Substitutions in a minibinder against a Sphingomonas KfrA domain protein

The surface this binder covers is a hydrophobic patch on the helices of a KfrA N-terminal DNA-binding domain-containing protein from Sphingomonas, bordered by charged side chains and exposed backbone. The binder has 80 residues and meets the patch with its first two helices and the loop between them. Every structure and binding outcome here is predicted by computation, and none has been measured.

Target sequence: MTPELLKLKQATAEMIKGVGGVEAAATFCRVGKSTLSDAQSWRRPEVFVALDVVADLEPLARDRTGWPHVTRALCTAMGGVFVPLPEAQATRGDLLTLLAAKARESSELTEAAIACCTAVDGDPAARAAAARRAIKELDDVVAVVMTMRAELETLEGGN

Starting binder sequence: SKFDPLRNFLSRLVPNFERSPPSQRLLGLIQRAVLRALRRARDSSDGDDRALAERLIAIAQRPDPAAAFREILRILEALQ

The target's Phe28, Pro59 and Leu60 form the patch, with Asp56, Arg62 and Asp63 around it. Each design makes one substitution in the current lead, which at first is the starting binder.

We begin with arginine 36 to isoleucine, in the binder's second helix. The arginine lies against the target's Phe28 and Cys29 and forms a salt bridge with Asp56. Predicted binding is essentially unchanged, and the lead stays. Isoleucine keeps the packing while the binder's Arg32 takes over the bridge to Asp56, which may compensate for the missing charge.

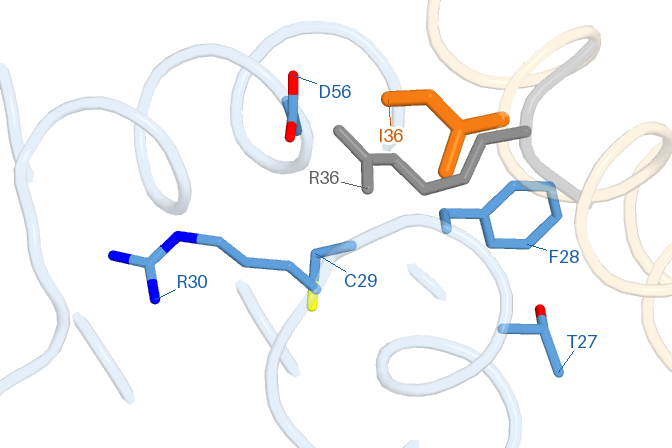
Arginine 36 to isoleucine near target Phe28, Cys29 and Asp56, with the old side chain gray, the new one orange and target residues blue. Only one of the repeated predictions is pictured each time, with dashes for its possible hydrogen bonds; some don't hold up in repeat predictions, and the text doesn't count them.

Leucine 29 to asparagine changes a second-helix residue that rests on the target's Pro59. This design underperforms in silico. It cannot be placed reliably on the target, but a polar amide is probably a poor replacement for leucine against the nonpolar proline ring.

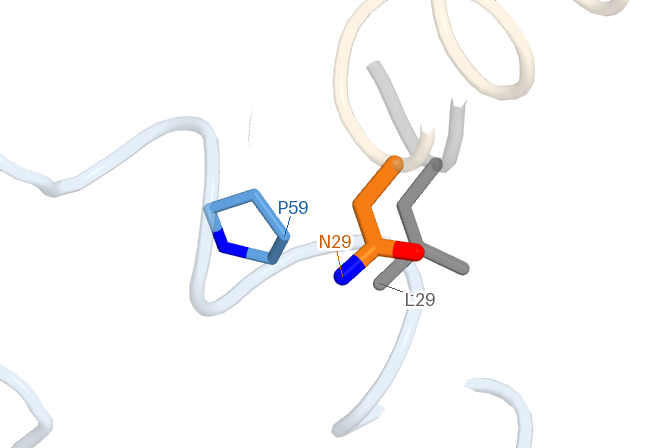
Leucine 29 to asparagine, beside target Pro59.

In the binder's loop, proline 22 to leucine replaces a ring that leans on the target's Arg62. The result is level with the current lead and is not kept. Leucine still contacts Arg62, the binder's Ser20 loses its backbone hydrogen bond to that residue, and the binder's Pro5 picks up target Ala24. These small shifts may cancel.

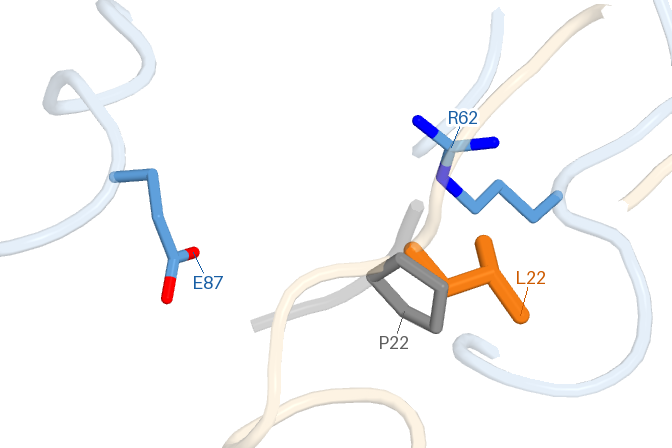
Proline 22 to leucine, with target Arg62 and Glu87.

Serine 20 to glycine alters a loop residue that hydrogen bonds to the target's Arg62 through both side chain and backbone. The prediction hardly moves, so serine stays. Glycine retains the backbone bond, suggesting that the hydroxyl adds little.

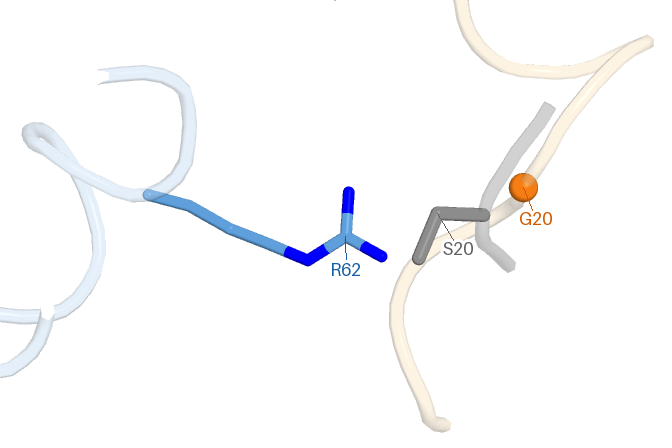
Serine 20 to glycine, beside target Arg62.

Arginine 12 to glutamate reverses a charge in the first helix, where the arginine hydrogen bonds to the backbone of target Gly18 and Val19 and pairs with Asp63. The predicted loss is large, and no dependable complex emerges. Glutamate cannot donate hydrogen bonds to backbone carbonyls, and it likely repels Asp63 as well.

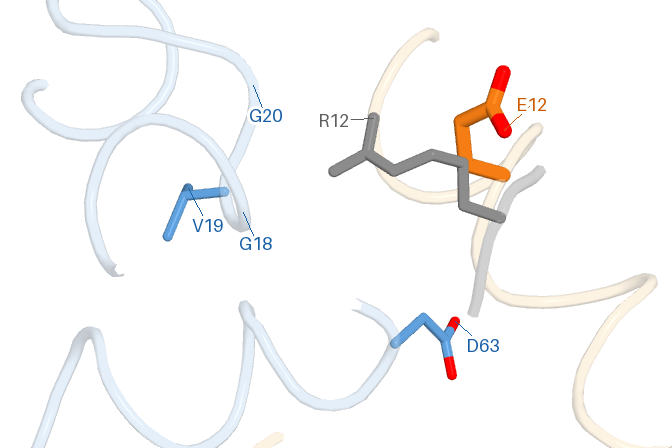
Arginine 12 to glutamate, with target Gly18, Val19 and Asp63.

Alanine 37 to threonine enlarges a second-helix residue that touches the target's Phe28. The outcome is a predicted loss. Threonine keeps the Phe28 contact, packs against target Thr27 and hydrogen bonds to its backbone, so the contacts do not explain the result. One possibility is that a beta-branched side chain sits less comfortably in this helix than alanine.

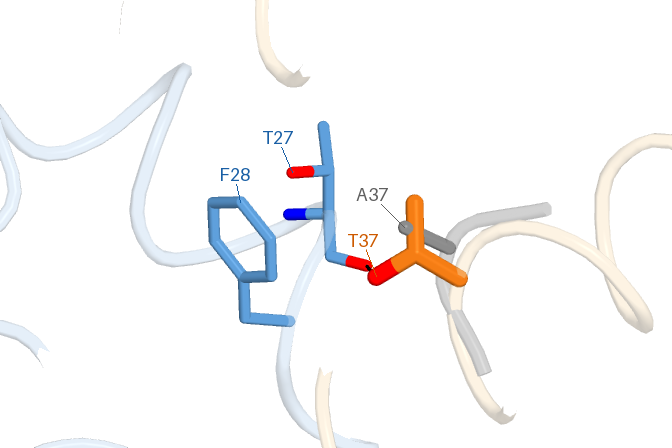
Alanine 37 to threonine, beside target Thr27 and Phe28.

Arginine 36 to proline returns to the binder residue that contacts target Phe28, Cys29 and Asp56. In silico it underperforms badly, leaving the binding mode uncertain. Since isoleucine is tolerated here, the likely cause is the backbone: proline lacks the amide hydrogen that a helix needs and tends to kink it.

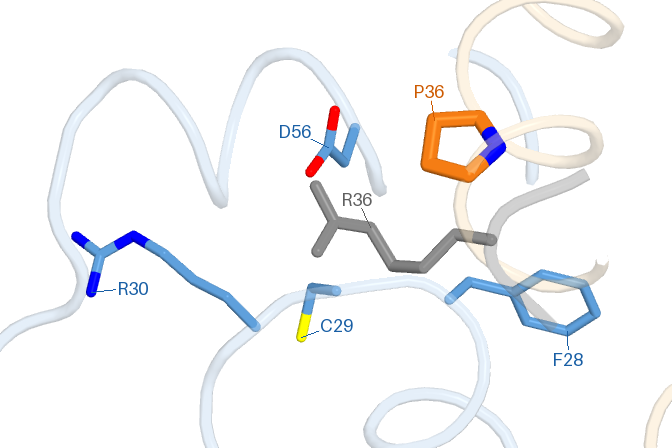
Arginine 36 to proline, with target Phe28, Cys29 and Asp56.

Arginine 12 to tyrosine puts an aromatic ring where the binder reaches the target's Asp63 and the backbone of Gly18 and Val19. A large predicted loss follows, with no trustworthy structure to inspect. Charge repulsion therefore seems insufficient to explain the sensitivity of this position. Tyrosine and glutamate both lack arginine's positive charge and its spread of hydrogen bond donors.

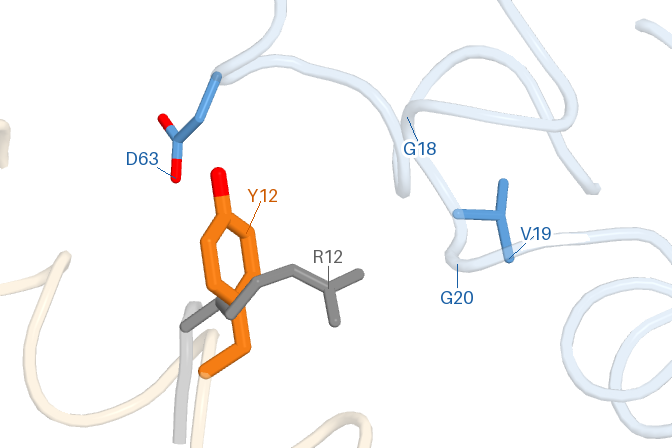
Arginine 12 to tyrosine, near target Gly18, Val19, Gly20 and Asp63.

A turn along the first helix, asparagine 16 to tryptophan replaces a side chain that hydrogen bonds to the target's Arg62. The design underperforms the current lead in silico, and its placement is unresolved. Tryptophan has no side-chain oxygen to accept that bond, and its bulk may fit this polar edge poorly.

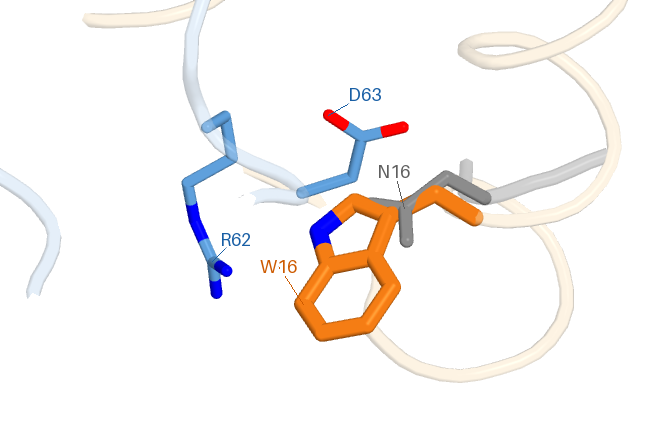
Asparagine 16 to tryptophan, with target Arg62 and Asp63.

Alanine 33 to tryptophan falls in the second helix, where the alanine methyl meets target Phe28 and Leu60. This brings a heavy predicted loss and no convincing docked arrangement. The helix presumably lies so close to the patch that an indole would force the proteins apart.

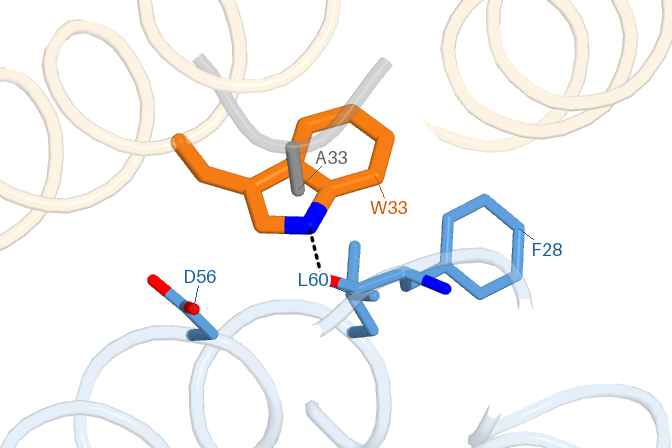
Alanine 33 to tryptophan, among target Phe28, Asp56 and Leu60.

Glutamine 61 to arginine is in the binder's third helix, at a position with no persistent target contact. The computed effect is neutral, and the lead stands. Arginine makes no lasting contact either. A backbone hydrogen bond appears between binder Gln24 and target Glu87, without evident benefit.

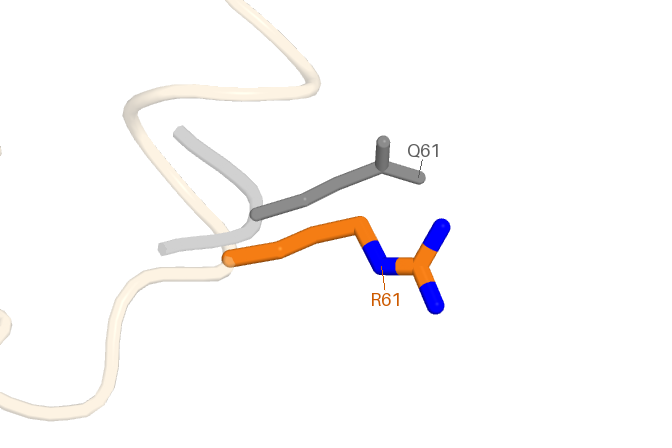
Glutamine 61 to arginine, with no target residue near enough to draw.

Asparagine 16 to aspartate exchanges the amide that hydrogen bonds to target Arg62 for a carboxylate of similar size. This design outperforms the starting binder in silico and becomes the current lead. Asp16 forms a salt bridge with Arg62 and touches target Asp63, while the binder's Arg32 pairs with target Asp56. The likely advantage is a complementary charge for Arg62 with no extra bulk, though the Arg32 bridge may contribute.

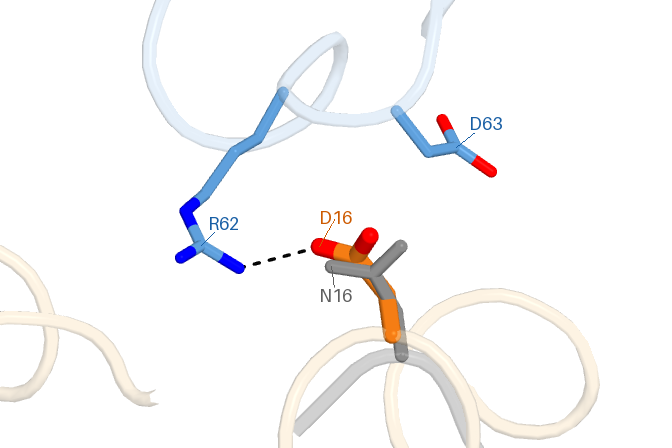
Asparagine 16 to aspartate, with target Arg62 and Asp63.

On that new lead, aspartate 16 to leucine puts a hydrocarbon in place of the group contacting target Arg62 and Asp63. The predicted loss is severe, so aspartate is retained. There is no reliable model of the complex, but leucine, like tryptophan, cannot accept a hydrogen bond from Arg62. The position appears to favor a small acceptor, preferably a charged one.

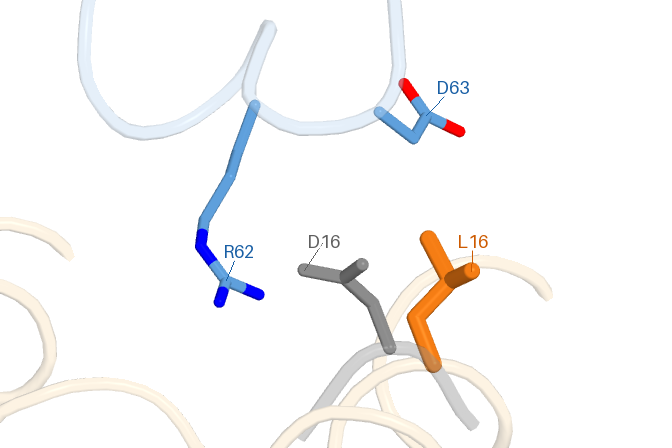
Aspartate 16 to leucine, with target Arg62 and Asp63.

Leucine 26 to tyrosine changes a second-helix residue nestled against the target's Pro59 and Trp67. It underperforms in silico. Tyrosine contacts Pro59 and Arg62 and hydrogen bonds to the Pro59 backbone, but leaves Trp67. The binder also loses Asp16's packing with target Asp63, along with Ser20's backbone bond and Pro22's contact to target Arg62. The larger ring seems to unsettle its neighbors by more than its new bond repays.

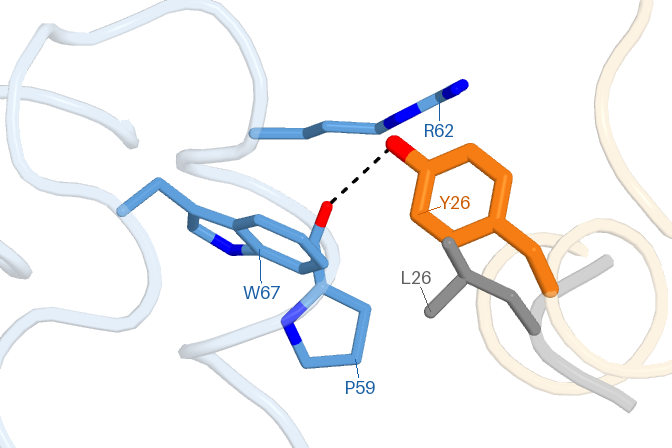
Leucine 26 to tyrosine, among target Pro59, Arg62 and Trp67.

Arginine 12 to tyrosine now comes up with Asp16 in place, the arginine still engaging target Gly18, Val19 and Asp63. Again the design underperforms by a wide margin in silico and has no well-defined position on the target. The nearby bridge to Arg62 apparently cannot stand in for what Arg12 does.

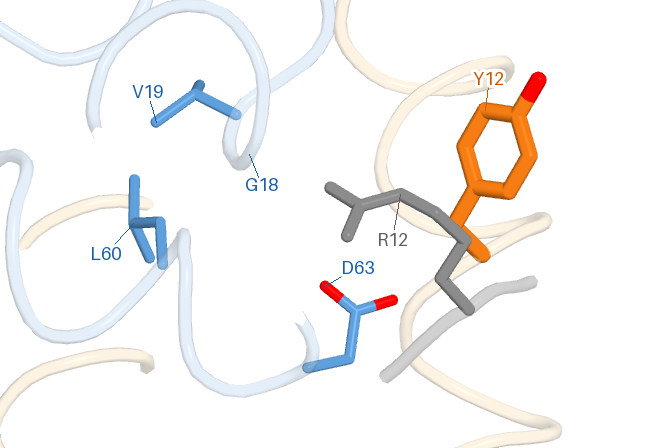
Arginine 12 to tyrosine, near target Gly18, Val19, Leu60 and Asp63.

Proline 22 to alanine trims the loop residue lying against target Arg62. There is no appreciable predicted gain or loss, and proline stays. Alanine only grazes the target's Arg62 and Glu87. With leucine also tolerated, close packing here looks dispensable.

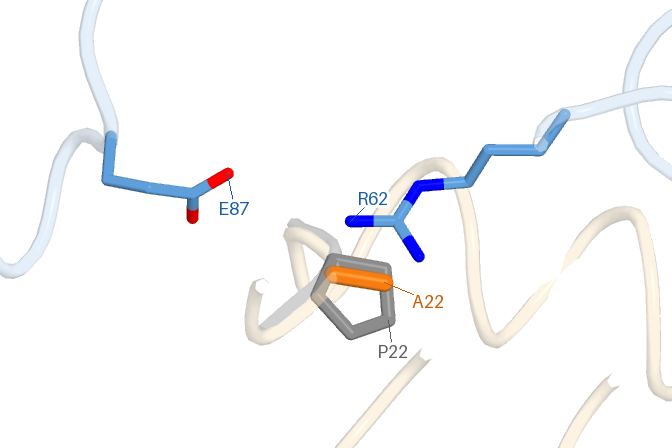
Proline 22 to alanine, with target Arg62 and Glu87.

Phenylalanine 17 to tryptophan enlarges a first-helix ring that just brushes target Arg62. The design roughly ties the current lead in silico and is not carried forward. Tryptophan's contact is equally marginal. The binder's Arg12 trades a hydrogen bond to the backbone of target Val19 for one to Leu60, binder Leu6 leaves target Phe28, and Asp16 loses its bridge to Arg62. The contacts do not explain why this costs so little, which cautions against giving that bridge too much credit.

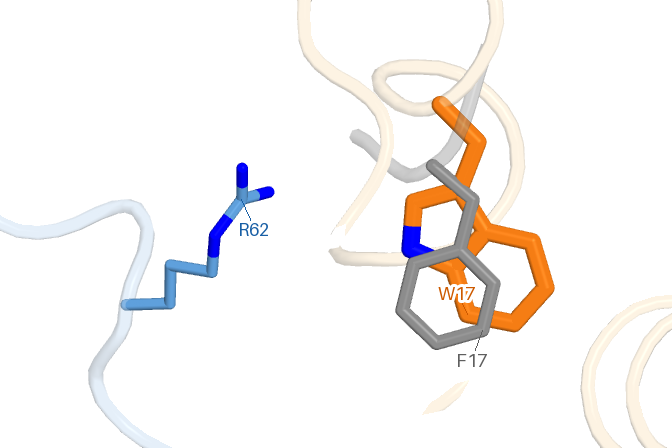
Phenylalanine 17 to tryptophan, beside target Arg62.

Phenylalanine 9 to valine shrinks a first-helix residue that sits on the target's Phe28 and Leu60. The predicted gain is large, and this becomes the current lead. Valine keeps both contacts and adds target Val19. The binder's Pro5 now reaches Phe28 and its Leu13 reaches Leu60, although Arg12 gives up its bond to the Val19 backbone and Pro22 leaves Arg62. Probably the phenyl ring props the helix away from the patch, and valine lets more of it settle into contact.

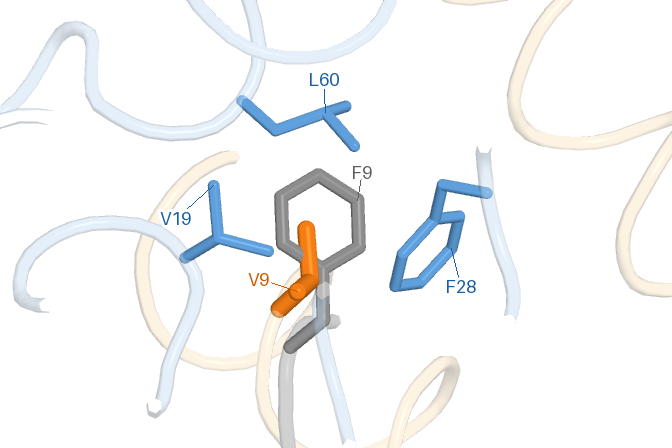
Phenylalanine 9 to valine, among target Val19, Phe28 and Leu60.

The best design overall carries asparagine 16 to aspartate and phenylalanine 9 to valine. It far outperforms the starting binder in silico, and its interface is predicted with confidence.

Final binder sequence: SKFDPLRNVLSRLVPDFERSPPSQRLLGLIQRAVLRALRRARDSSDGDDRALAERLIAIAQRPDPAAAFREILRILEALQ

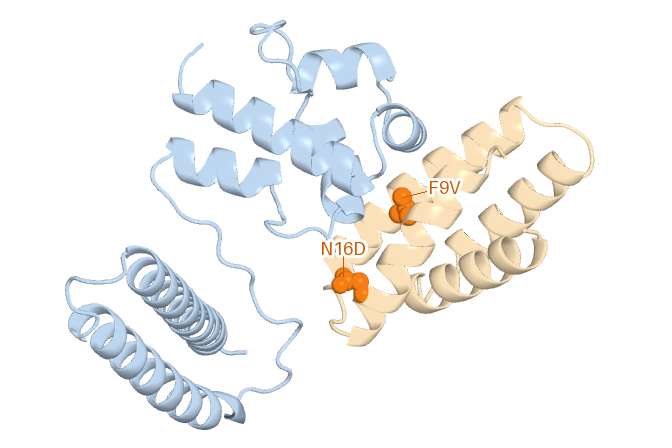
The final complex, with the target pale blue, the binder pale orange and the substituted side chains, Val9 and Asp16, as orange spheres.

Against this target, the predictions favor a binder that covers Phe28, Pro59 and Leu60 with nonpolar side chains of modest size. On the binder, that means valine at 9, alanine at 33 and 37, and leucine at 26 and 29, supported by Pro5, Leu13 and Ile30, which are not varied here. At the rim they favor arginine at 12, facing the target's Asp63 and Gly18 backbone, and aspartate at 16, facing its Arg62. Binder positions 17, 20, 22 and 61 tolerate the substitutions tried, and 36 accepts isoleucine.

The predicted liabilities are large aromatics at binder positions 9, 16, 26 and 33, asparagine at 29, threonine at 37, proline within the second helix, a nonpolar side chain at 16, and the loss of Arg12. What they favor overall is a compact hydrophobic face on intact helices, with complementary charges along its edge.